# Antibody Fv design against an Immunity protein 40 domain

## The starting design and its site

The starting design was a 223-residue antibody Fv, modelled against a helical face of an Immunity protein 40 domain-containing protein from Bacteroidaceae. The target sequence may cover only one domain. All structures and binding outcomes described here were computed, not measured.

Target: MDSVFNLNGLGINNVAYSKCEALRMIGCFEEQGIPVLGGDVFLLKDNIPSLTYDNWYCDKNPQESDQEYVIRSCKKAYEYVSTYNSADSNKVLFSLVH

Starting design: VH: QVQLQQSRAELARPGASVKMSCKASGYTFTSYDMQWVKQRPGQALEWIGYIDISDGDTKNNQKFKDKATLTADKSSSTAYMQLSSLTSDDSAVYYCARRSVADSYWGQGTTLTVSS VL: DIVLTQSPAILSVTPGDSVSLSCRASQSVEVGLHWYQQRSHESPRLLITYIDTLKSGIPSRFSGNGSGTDFTLNINSVETEDFGMYFCQQRLLYPLTFGGGTKLEIK

The predicted pose of the binder on its target:
């Protein structure tokens, strides 16, 4: 399975990652100081991404510094992606909003 | 600069309890999890668990759930691990480590010796 | 629990040799495989995250590769400061687990 899929067919200006690549990207975002605001879950059907409407988000708290938000938001994203269960786990994709 | 200063070596009798400390400095204590790891001499590292400093929630390895209790004091930036009902198998070096999804930073370790 | 099996247990080399250390997982850990170095009487130091991402300050003679269940740490031209223990760790599923380690020692 390819590790990255464009979402243009759904009218979304973003990409979706395999589970492996999503976890790697979250690690990269933390190292770059980039928070993960949330993401969406997709399933491949005939090599075409389709929405599952499963998602998560992590809004910045009022008293939180930018660095604190990066750490907390990347942790939430990592835990969501790493624990996501599906019968078709090799067809699950994740978009990351940053 | 980030520093994790662990408490001094402990000598204990079987059946006793000990409480080790890990004092953090150089970063926002509440922003990271603090994990604990056991290493017996010449053996592999064993993950005990972590505490989310911000809310006090813990995630423990089932193997250690009745052995180790993880706590923290935000006001002193110090994490604690209490080990109960000590046996010779508890003799080890114990590390605290600050972790995130991209990194982990380790203290110097606390040696526990349990002898009769 | 995910078991990580490292081989060999002991690797005896001369400085300047190039080596590869193996870590095999009992099930897929995706990219959640990390490598640590522990020199004698020191705490572990994180070398590589996510299979192949070298941490800042780690010499470029270290590299990682692999996927899923089979992973390798490579050290090109071993230096005297490289002798010690090397552990793999998986961070995909709780409880987090470490491999049994490979001791890199001078021949």
């Amino acid at each position: 399975m390819d590790s990255v899929f464009n979402l243009n067919g759904l009218g979304i200006n973003n990409v979706a990652y395999s589970k492996c690549e999503a976890l790697r990207m979250i690690g990269c975002f933390e190292e770059q100081g980039i928070p993960v605001l949330g993401g969406d879950v997709f399933l491949l059907k005939d090599n075409i991404p389709s929405l599952t409407y499963d998602n998560w988000y992590c809004d910045k708290n009022p008293q939180e510094s930018d660095q604190e938000y990066v750490i907390r938001s990347c942790k939430k994203a990592y835990e969501y992606v790493s624990t996501y269960n599906s019968a078709d786990s090799n067809k699950v994709l994740f978009s990351l909003v940053h | 600069q980030v520093q994790l200063q662990q408490s001094r070596a402990e000598l204990a009798r079987p059946g006793a309890s000990v409480k080790m400390s890990c004092k953090a400095s150089g970063y926002t204590f509440t922003s990271y999890d603090m994990q604990w790891v056991k290493q017996r001499p010449g053996q592999a590292l064993e993950w005990i668990g972590y505490i989310d400093i911000s809310d006090g929630d813990t995630k423990n390895n089932q193997k250690f759930k009745d052995k180790a209790t993880l706590t923290a004091d935000k006001s002193s930036s110090t994490a604690y691990m209490q080990l109960s009902s000590l046996t010779s198998d508890d003799s080890a070096v114990y590390y605290c480590a600050r972790r995130s999804v991209a990194d982990s930073y380790w203290g110097q370790g606390t040696t526990l010796t349990v002898s009769s | 629990d995910i078991v990580l099996t490292q081989s060999p247990a002991i690797l005896s080399v001369t400085p300047g040799d190039s080596v590869s250390l193996s870590c095999r997982a009992s099930q897929s850990v995706e990219v959640g495989l990390h490598w640590y170095q522990q020199r004698s009487h020191e705490s572990p130091r994180l070398l590589i995250t996510y299979i192949d991402t070298l941490k800042s300050g780690i010499p470029s003679r270290f590299s990682g590769n692999g996927s899923g269940t089979d992973f390798t740490l490579n050290i090109n031209s071993v230096e005297t400061e490289d002798f010690g223990m090397y552990f793999c760790q998986q961070r995909l599923l709780y409880p987090l687990t470490f491999g049994g380690g490979t001791k890199l020692e001078i021949k």

Antibody residues carry the prefix H: (heavy) or L: (light) and are numbered sequentially along each chain. Residues without a prefix belong to the target.

CDR-H1 lay across E68 and I71, while H:D33 and H:D52 formed salt bridges with K75. In CDR-H3, H:S100, H:V101 and H:A102 hydrogen-bonded to E30, and H:V101 also rested against C74 and Y78. The light chain covered C20, R24, G27 and Y78, with salt bridges from L:D52 to R24 and from L:K55 to E31.

Each variant was made from the current lead, the best design up to that point, and compared with it.

## H:S31A and H:R99Q

H:S31 in CDR-H1 lay against E68, and H:R99 in CDR-H3 had no steady target contact. The double variant far outperformed the starting design in silico and became the current lead.

H:A31 still touched E68, and hydrogen bonds appeared from H:T30 to E68, H:Y32 to Q67 and L:Y94 to E79. Removing a hydroxyl and a positive charge may have let the loops settle better, but neither mutation can be credited alone.

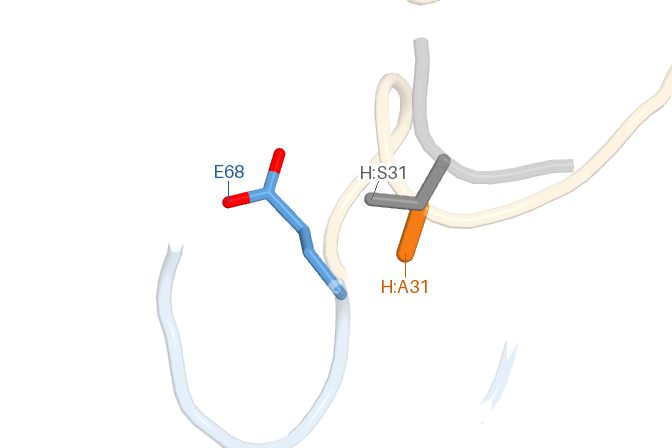
H:S31A beside E68, with the old side chain in gray, the new one in orange and target residues in blue. Throughout, dashed lines are the polar contacts of just the one model drawn; the discussion ignores those that don't recur across predictions.

## L:V31S

L:V31 in CDR-L1 packed against C20, L23 and R24. Serine was computed to be favorable and was carried forward.

It kept touching C20 and R24 and hydrogen-bonded to the C20 backbone. L:Y50 now reached L23, while H:Y32 lost its bond to Q67. A smaller side chain probably fitted this stretch of helix more easily.

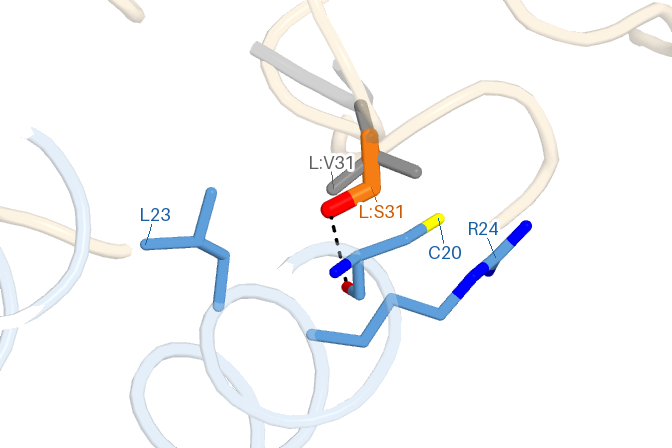
L:V31S with C20, L23 and R24.

## H:D33N

H:D33 in CDR-H1 sat against K75 and formed a salt bridge with it. By the model, the asparagine variant was much less likely to bind, and it was dropped.

It could not be placed on the target with confidence. Asparagine keeps roughly the shape of aspartate without its charge, which suggests that pairing with the lysine mattered.

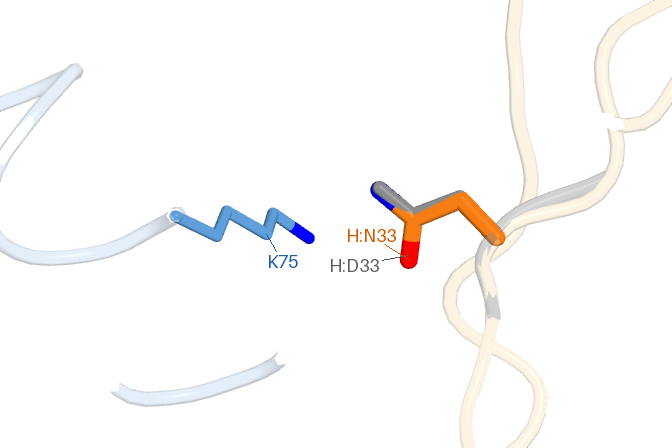
H:D33N near K75, overlaid on the lead's pose.

## L:L93Q

L:L93 in CDR-L3 only grazed S82. Glutamine performed about the same in silico, so the lead stood.

It made no steady contact, as might be expected at the rim. H:Y32 regained its bond to Q67 and L:Y94 lost its bond to E79, with little net effect.

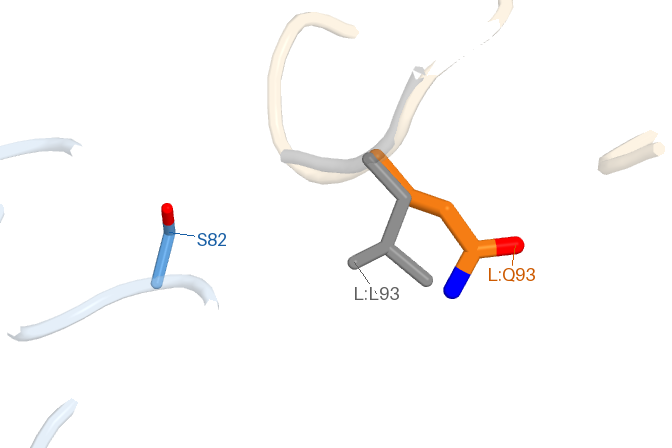
L:L93Q beside S82.

## H:Y32A and H:S100Q

H:Y32 and H:S100 both packed against I71, and the serine also hydrogen-bonded to E30. Together, the mutations were computed to be strongly unfavorable and were not kept.

H:Q100 still bonded to E30, but neither new residue covered I71. The pose shifted, loosening CDR-H1 from E68 and bringing H:D33 and H:D52 near the like-charged E79. Lost packing and charge repulsion may both have contributed.

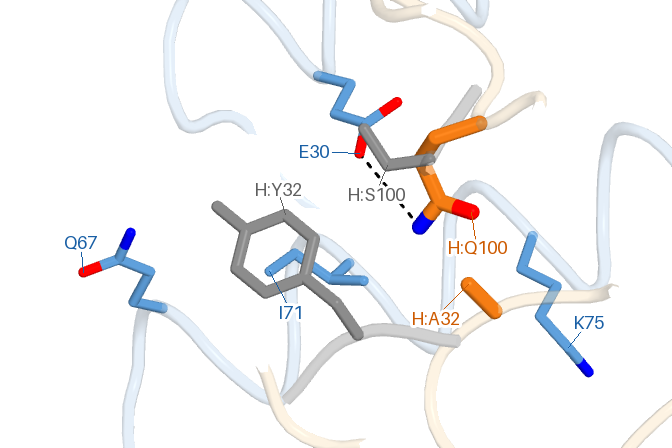
H:Y32A and H:S100Q with E30, Q67, I71 and K75.

## H:D52E and L:Y94L

H:D52 in CDR-H2 paired with K75, and L:Y94 in CDR-L3 hydrogen-bonded to E79. The model rated this variant about as likely to bind as the lead, which stayed.

The longer glutamate kept the salt bridge, although it came close to E79, and the leucine made no steady contact. Preserving the charge apparently sufficed, and the tyrosine's bond again looked dispensable.

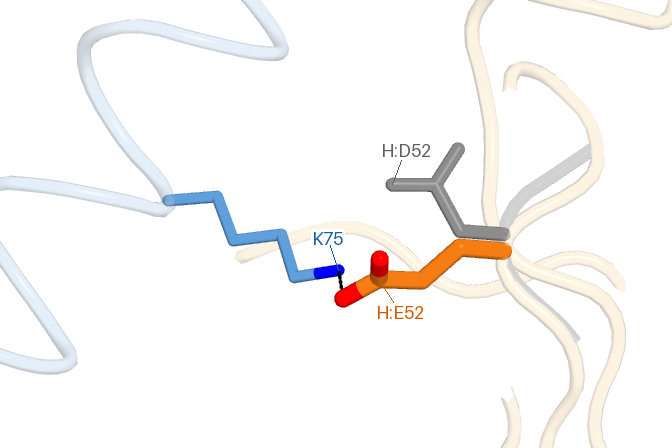
H:D52E beside K75.

## H:Y32L

H:Y32 in CDR-H1 rested its ring on I71. Leucine underperformed badly in silico and was discarded.

It still touched I71, but H:T30 and H:A31 lost E68, and H:D33 no longer packed against K75. The flat ring may have positioned the surrounding loop in a way that a branched side chain could not.

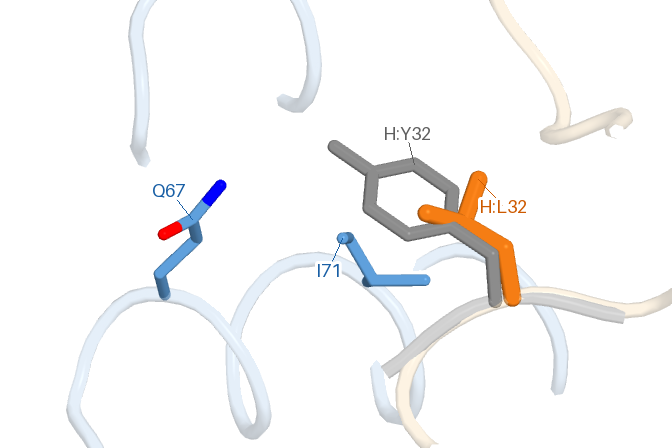
H:Y32L with Q67 and I71.

## L:S31A

L:S31 touched C20 and R24 and hydrogen-bonded to the C20 backbone. Alanine was computed to be roughly neutral, and serine was retained.

The packing survived without the hydrogen bond. The earlier gain over valine therefore probably owed more to small size than to the hydroxyl.

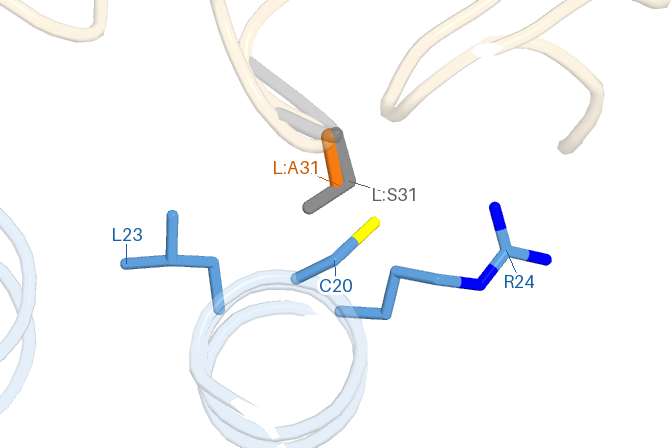
L:S31A with C20, L23 and R24.

## H:Y32W

This mutation replaced the tyrosine on I71 with a larger aromatic residue. The variant was far less likely to bind, by the model, and the lead was unchanged.

No reliable pose emerged. Since leucine had also fared poorly, the site seemed to need tyrosine's particular size and shape, beyond hydrophobicity or aromatic character.

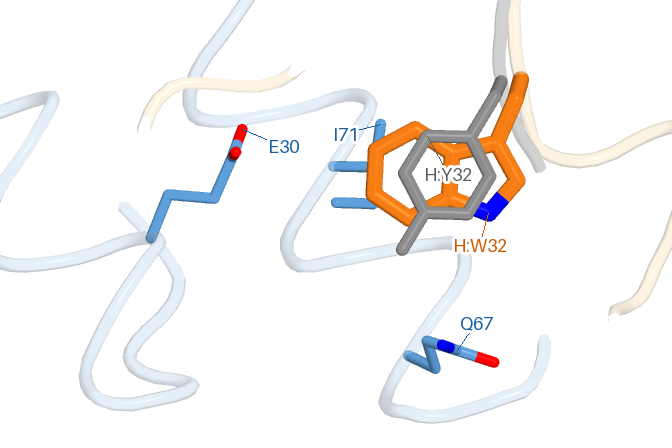
H:Y32W near E30, Q67 and I71, overlaid on the lead's pose.

## H:A31S and H:Y32L

H:A31, which touched E68, reverted to serine, while leucine again replaced the tyrosine on I71. The pair fell far below the lead in silico and was set aside.

H:S31 only brushed E68 and I71. H:L32 stayed on I71, but H:T30 again lost its bond to E68. H:Y32L alone had already caused a large drop, so the result said little about the serine.

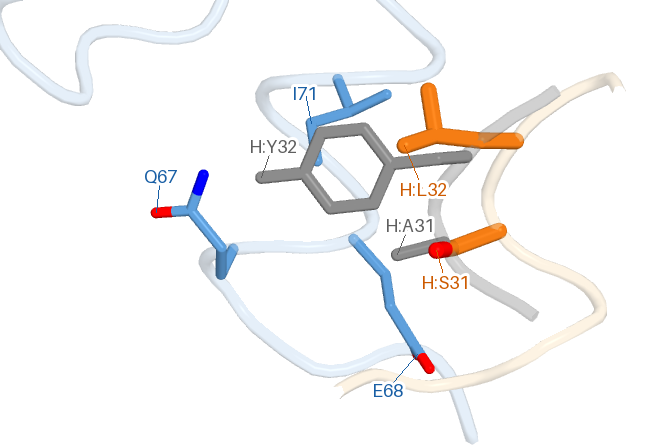
H:A31S and H:Y32L with Q67, E68 and I71.

## H:S100T and L:S31N

H:S100 bonded to E30 and touched I71, while L:S31 sat against C20 and R24. Enlarging both was computed to be highly unfavorable, so both serines stayed.

The model found no convincing placement. A branched threonine or a bulkier asparagine could have crowded the interface, but their effects were not separated.

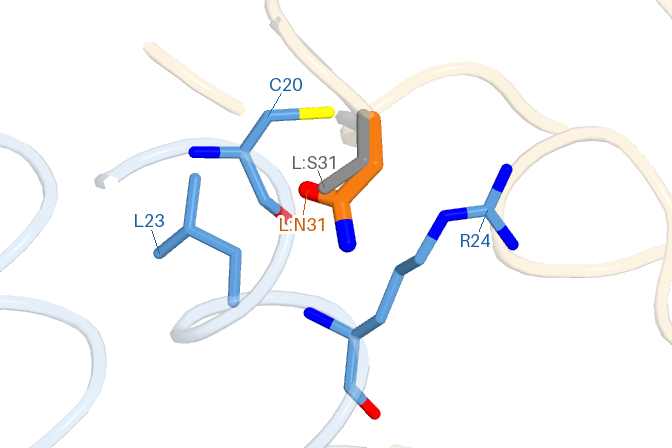
L:S31N near C20, L23 and R24, overlaid on the lead's pose.

## H:A102K and L:D52G

H:A102 lay against G27 and E30, bonding to E30 through its backbone, and L:D52 in CDR-L2 paired with R24. This variant greatly underperformed in silico and was not adopted.

Its pose was uncertain. Lysine may have been too long for the close approach at G27, despite the glutamates nearby, and glycine could not form the salt bridge. Either might explain the drop.

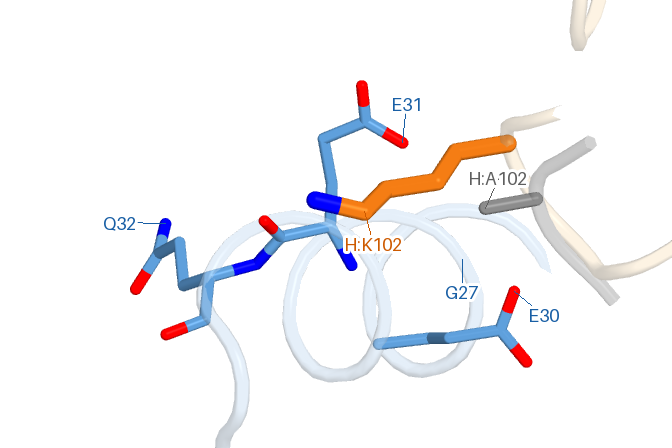
H:A102K near G27, E30, E31 and Q32, overlaid on the lead's pose.

## H:V101G

H:V101 in CDR-H3 nestled among I26, C74 and Y78, with a backbone hydrogen bond to E30. Glycine made binding much less likely by the model, and valine was kept.

The glycine only skimmed G27 and Y78. The Fv shifted, CDR-H1 left E68, and H:D52 approached E79. The valine had probably anchored the pose by filling a hydrophobic patch.

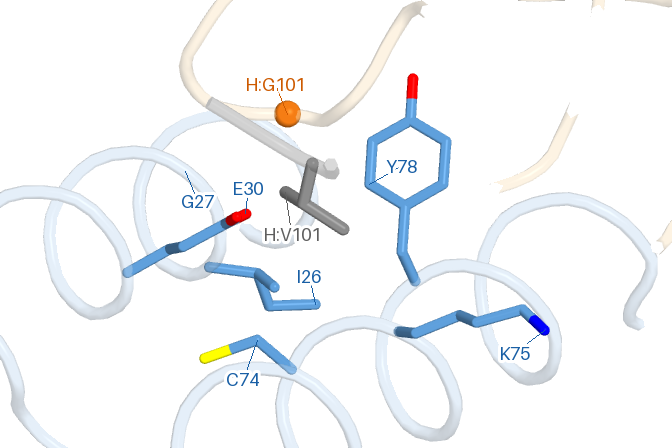
H:V101G with I26, G27, E30, C74, K75 and Y78.

## H:A31I and H:D57S

H:A31 touched E68, whereas H:D57 in CDR-H2 had no steady contact. In silico the variant roughly matched the lead and did not replace it.

Isoleucine spread across Q67, E68 and I71, but H:T28 and H:T30 lost E68, and H:S57 made no steady contact either. The extra packing may simply have offset what was lost.

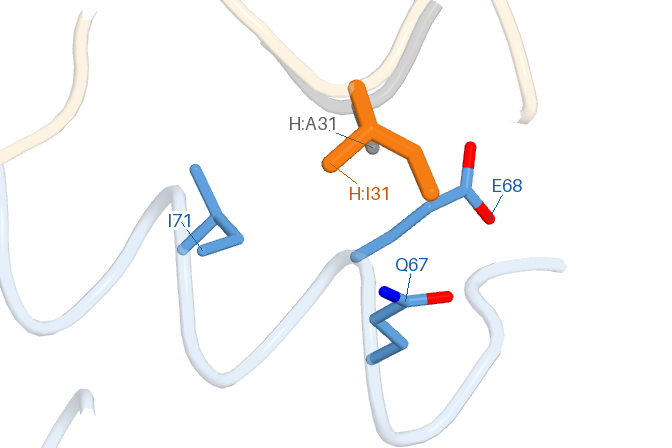
H:A31I with Q67, E68 and I71.

## H:V101S

Here a small polar residue replaced the valine among I26, C74 and Y78. The mutation was computed to be very unfavorable and was rejected.

Serine touched I26 and Y78 and bonded to E30, but lost C74. The pose again moved, taking CDR-H1 off E68 and placing H:D33 and H:D52 near E79. As with glycine, the likely deficit was nonpolar bulk, which a hydrogen bond did not replace.

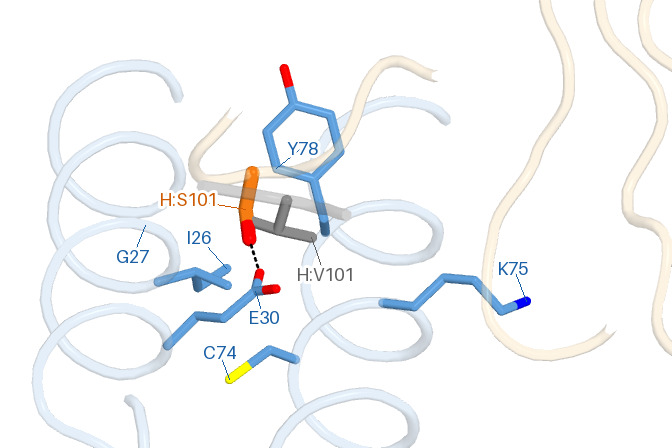
H:V101S with I26, G27, E30, C74, K75 and Y78.

## L:T53M

L:T53 in CDR-L2 made only glancing contact with R24. Methionine left the modelled likelihood of binding essentially unchanged and was not carried forward.

It packed against R24 and C28, and H:Y32 bonded to Q67 again. These added contacts did not explain the flat result.

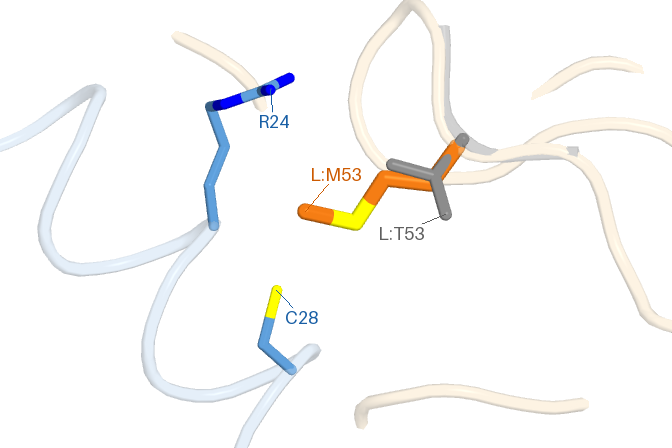
L:T53M with R24 and C28.

## The resulting design

The best design overall carried H:S31A, H:R99Q and L:V31S. It far outperformed the starting design in silico, and its interface was predicted with confidence.

Final design: VH: QVQLQQSRAELARPGASVKMSCKASGYTFTAYDMQWVKQRPGQALEWIGYIDISDGDTKNNQKFKDKATLTADKSSSTAYMQLSSLTSDDSAVYYCARQSVADSYWGQGTTLTVSS VL: DIVLTQSPAILSVTPGDSVSLSCRASQSVESGLHWYQQRSHESPRLLITYIDTLKSGIPSRFSGNGSGTDFTLNINSVETEDFGMYFCQQRLLYPLTFGGGTKLEIK

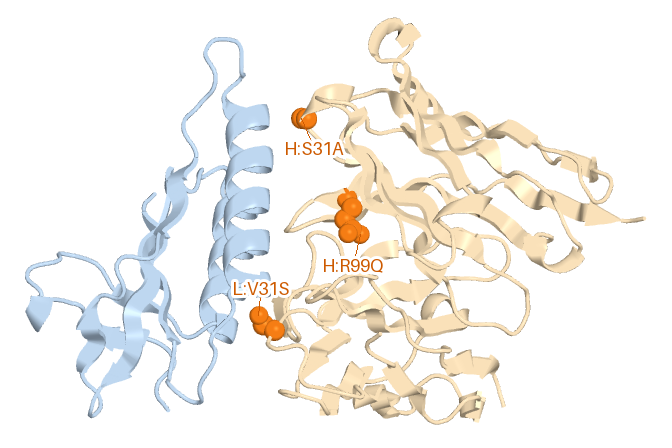
The final complex, with the target in pale blue, the Fv in pale orange and side chains that differ from the start as orange spheres.

## What this target wants from a binder

The predictions favored a hydrophobic anchor, H:V101, among I26, C74 and Y78, along with the ring of H:Y32 on I71 and the negative charge of H:D33 at K75. A second acid, H:D52, also paired with K75 and tolerated glutamate in a double variant. Beside C20 and R24, a small residue was preferred, either L:S31 or L:A31.

H:S31A and H:R99Q were favored as a pair. H:S100 and H:A102 at E30, and L:D52 at R24, appeared worth keeping, although they were changed only in combinations. L:L93 and L:T53 tolerated substitution without predicted gain.

The predictions argued against shrinking H:V101, neutralizing H:D33, or exchanging H:Y32 for leucine or tryptophan. Shifted poses that brought the heavy-chain acids toward E79 also fared poorly.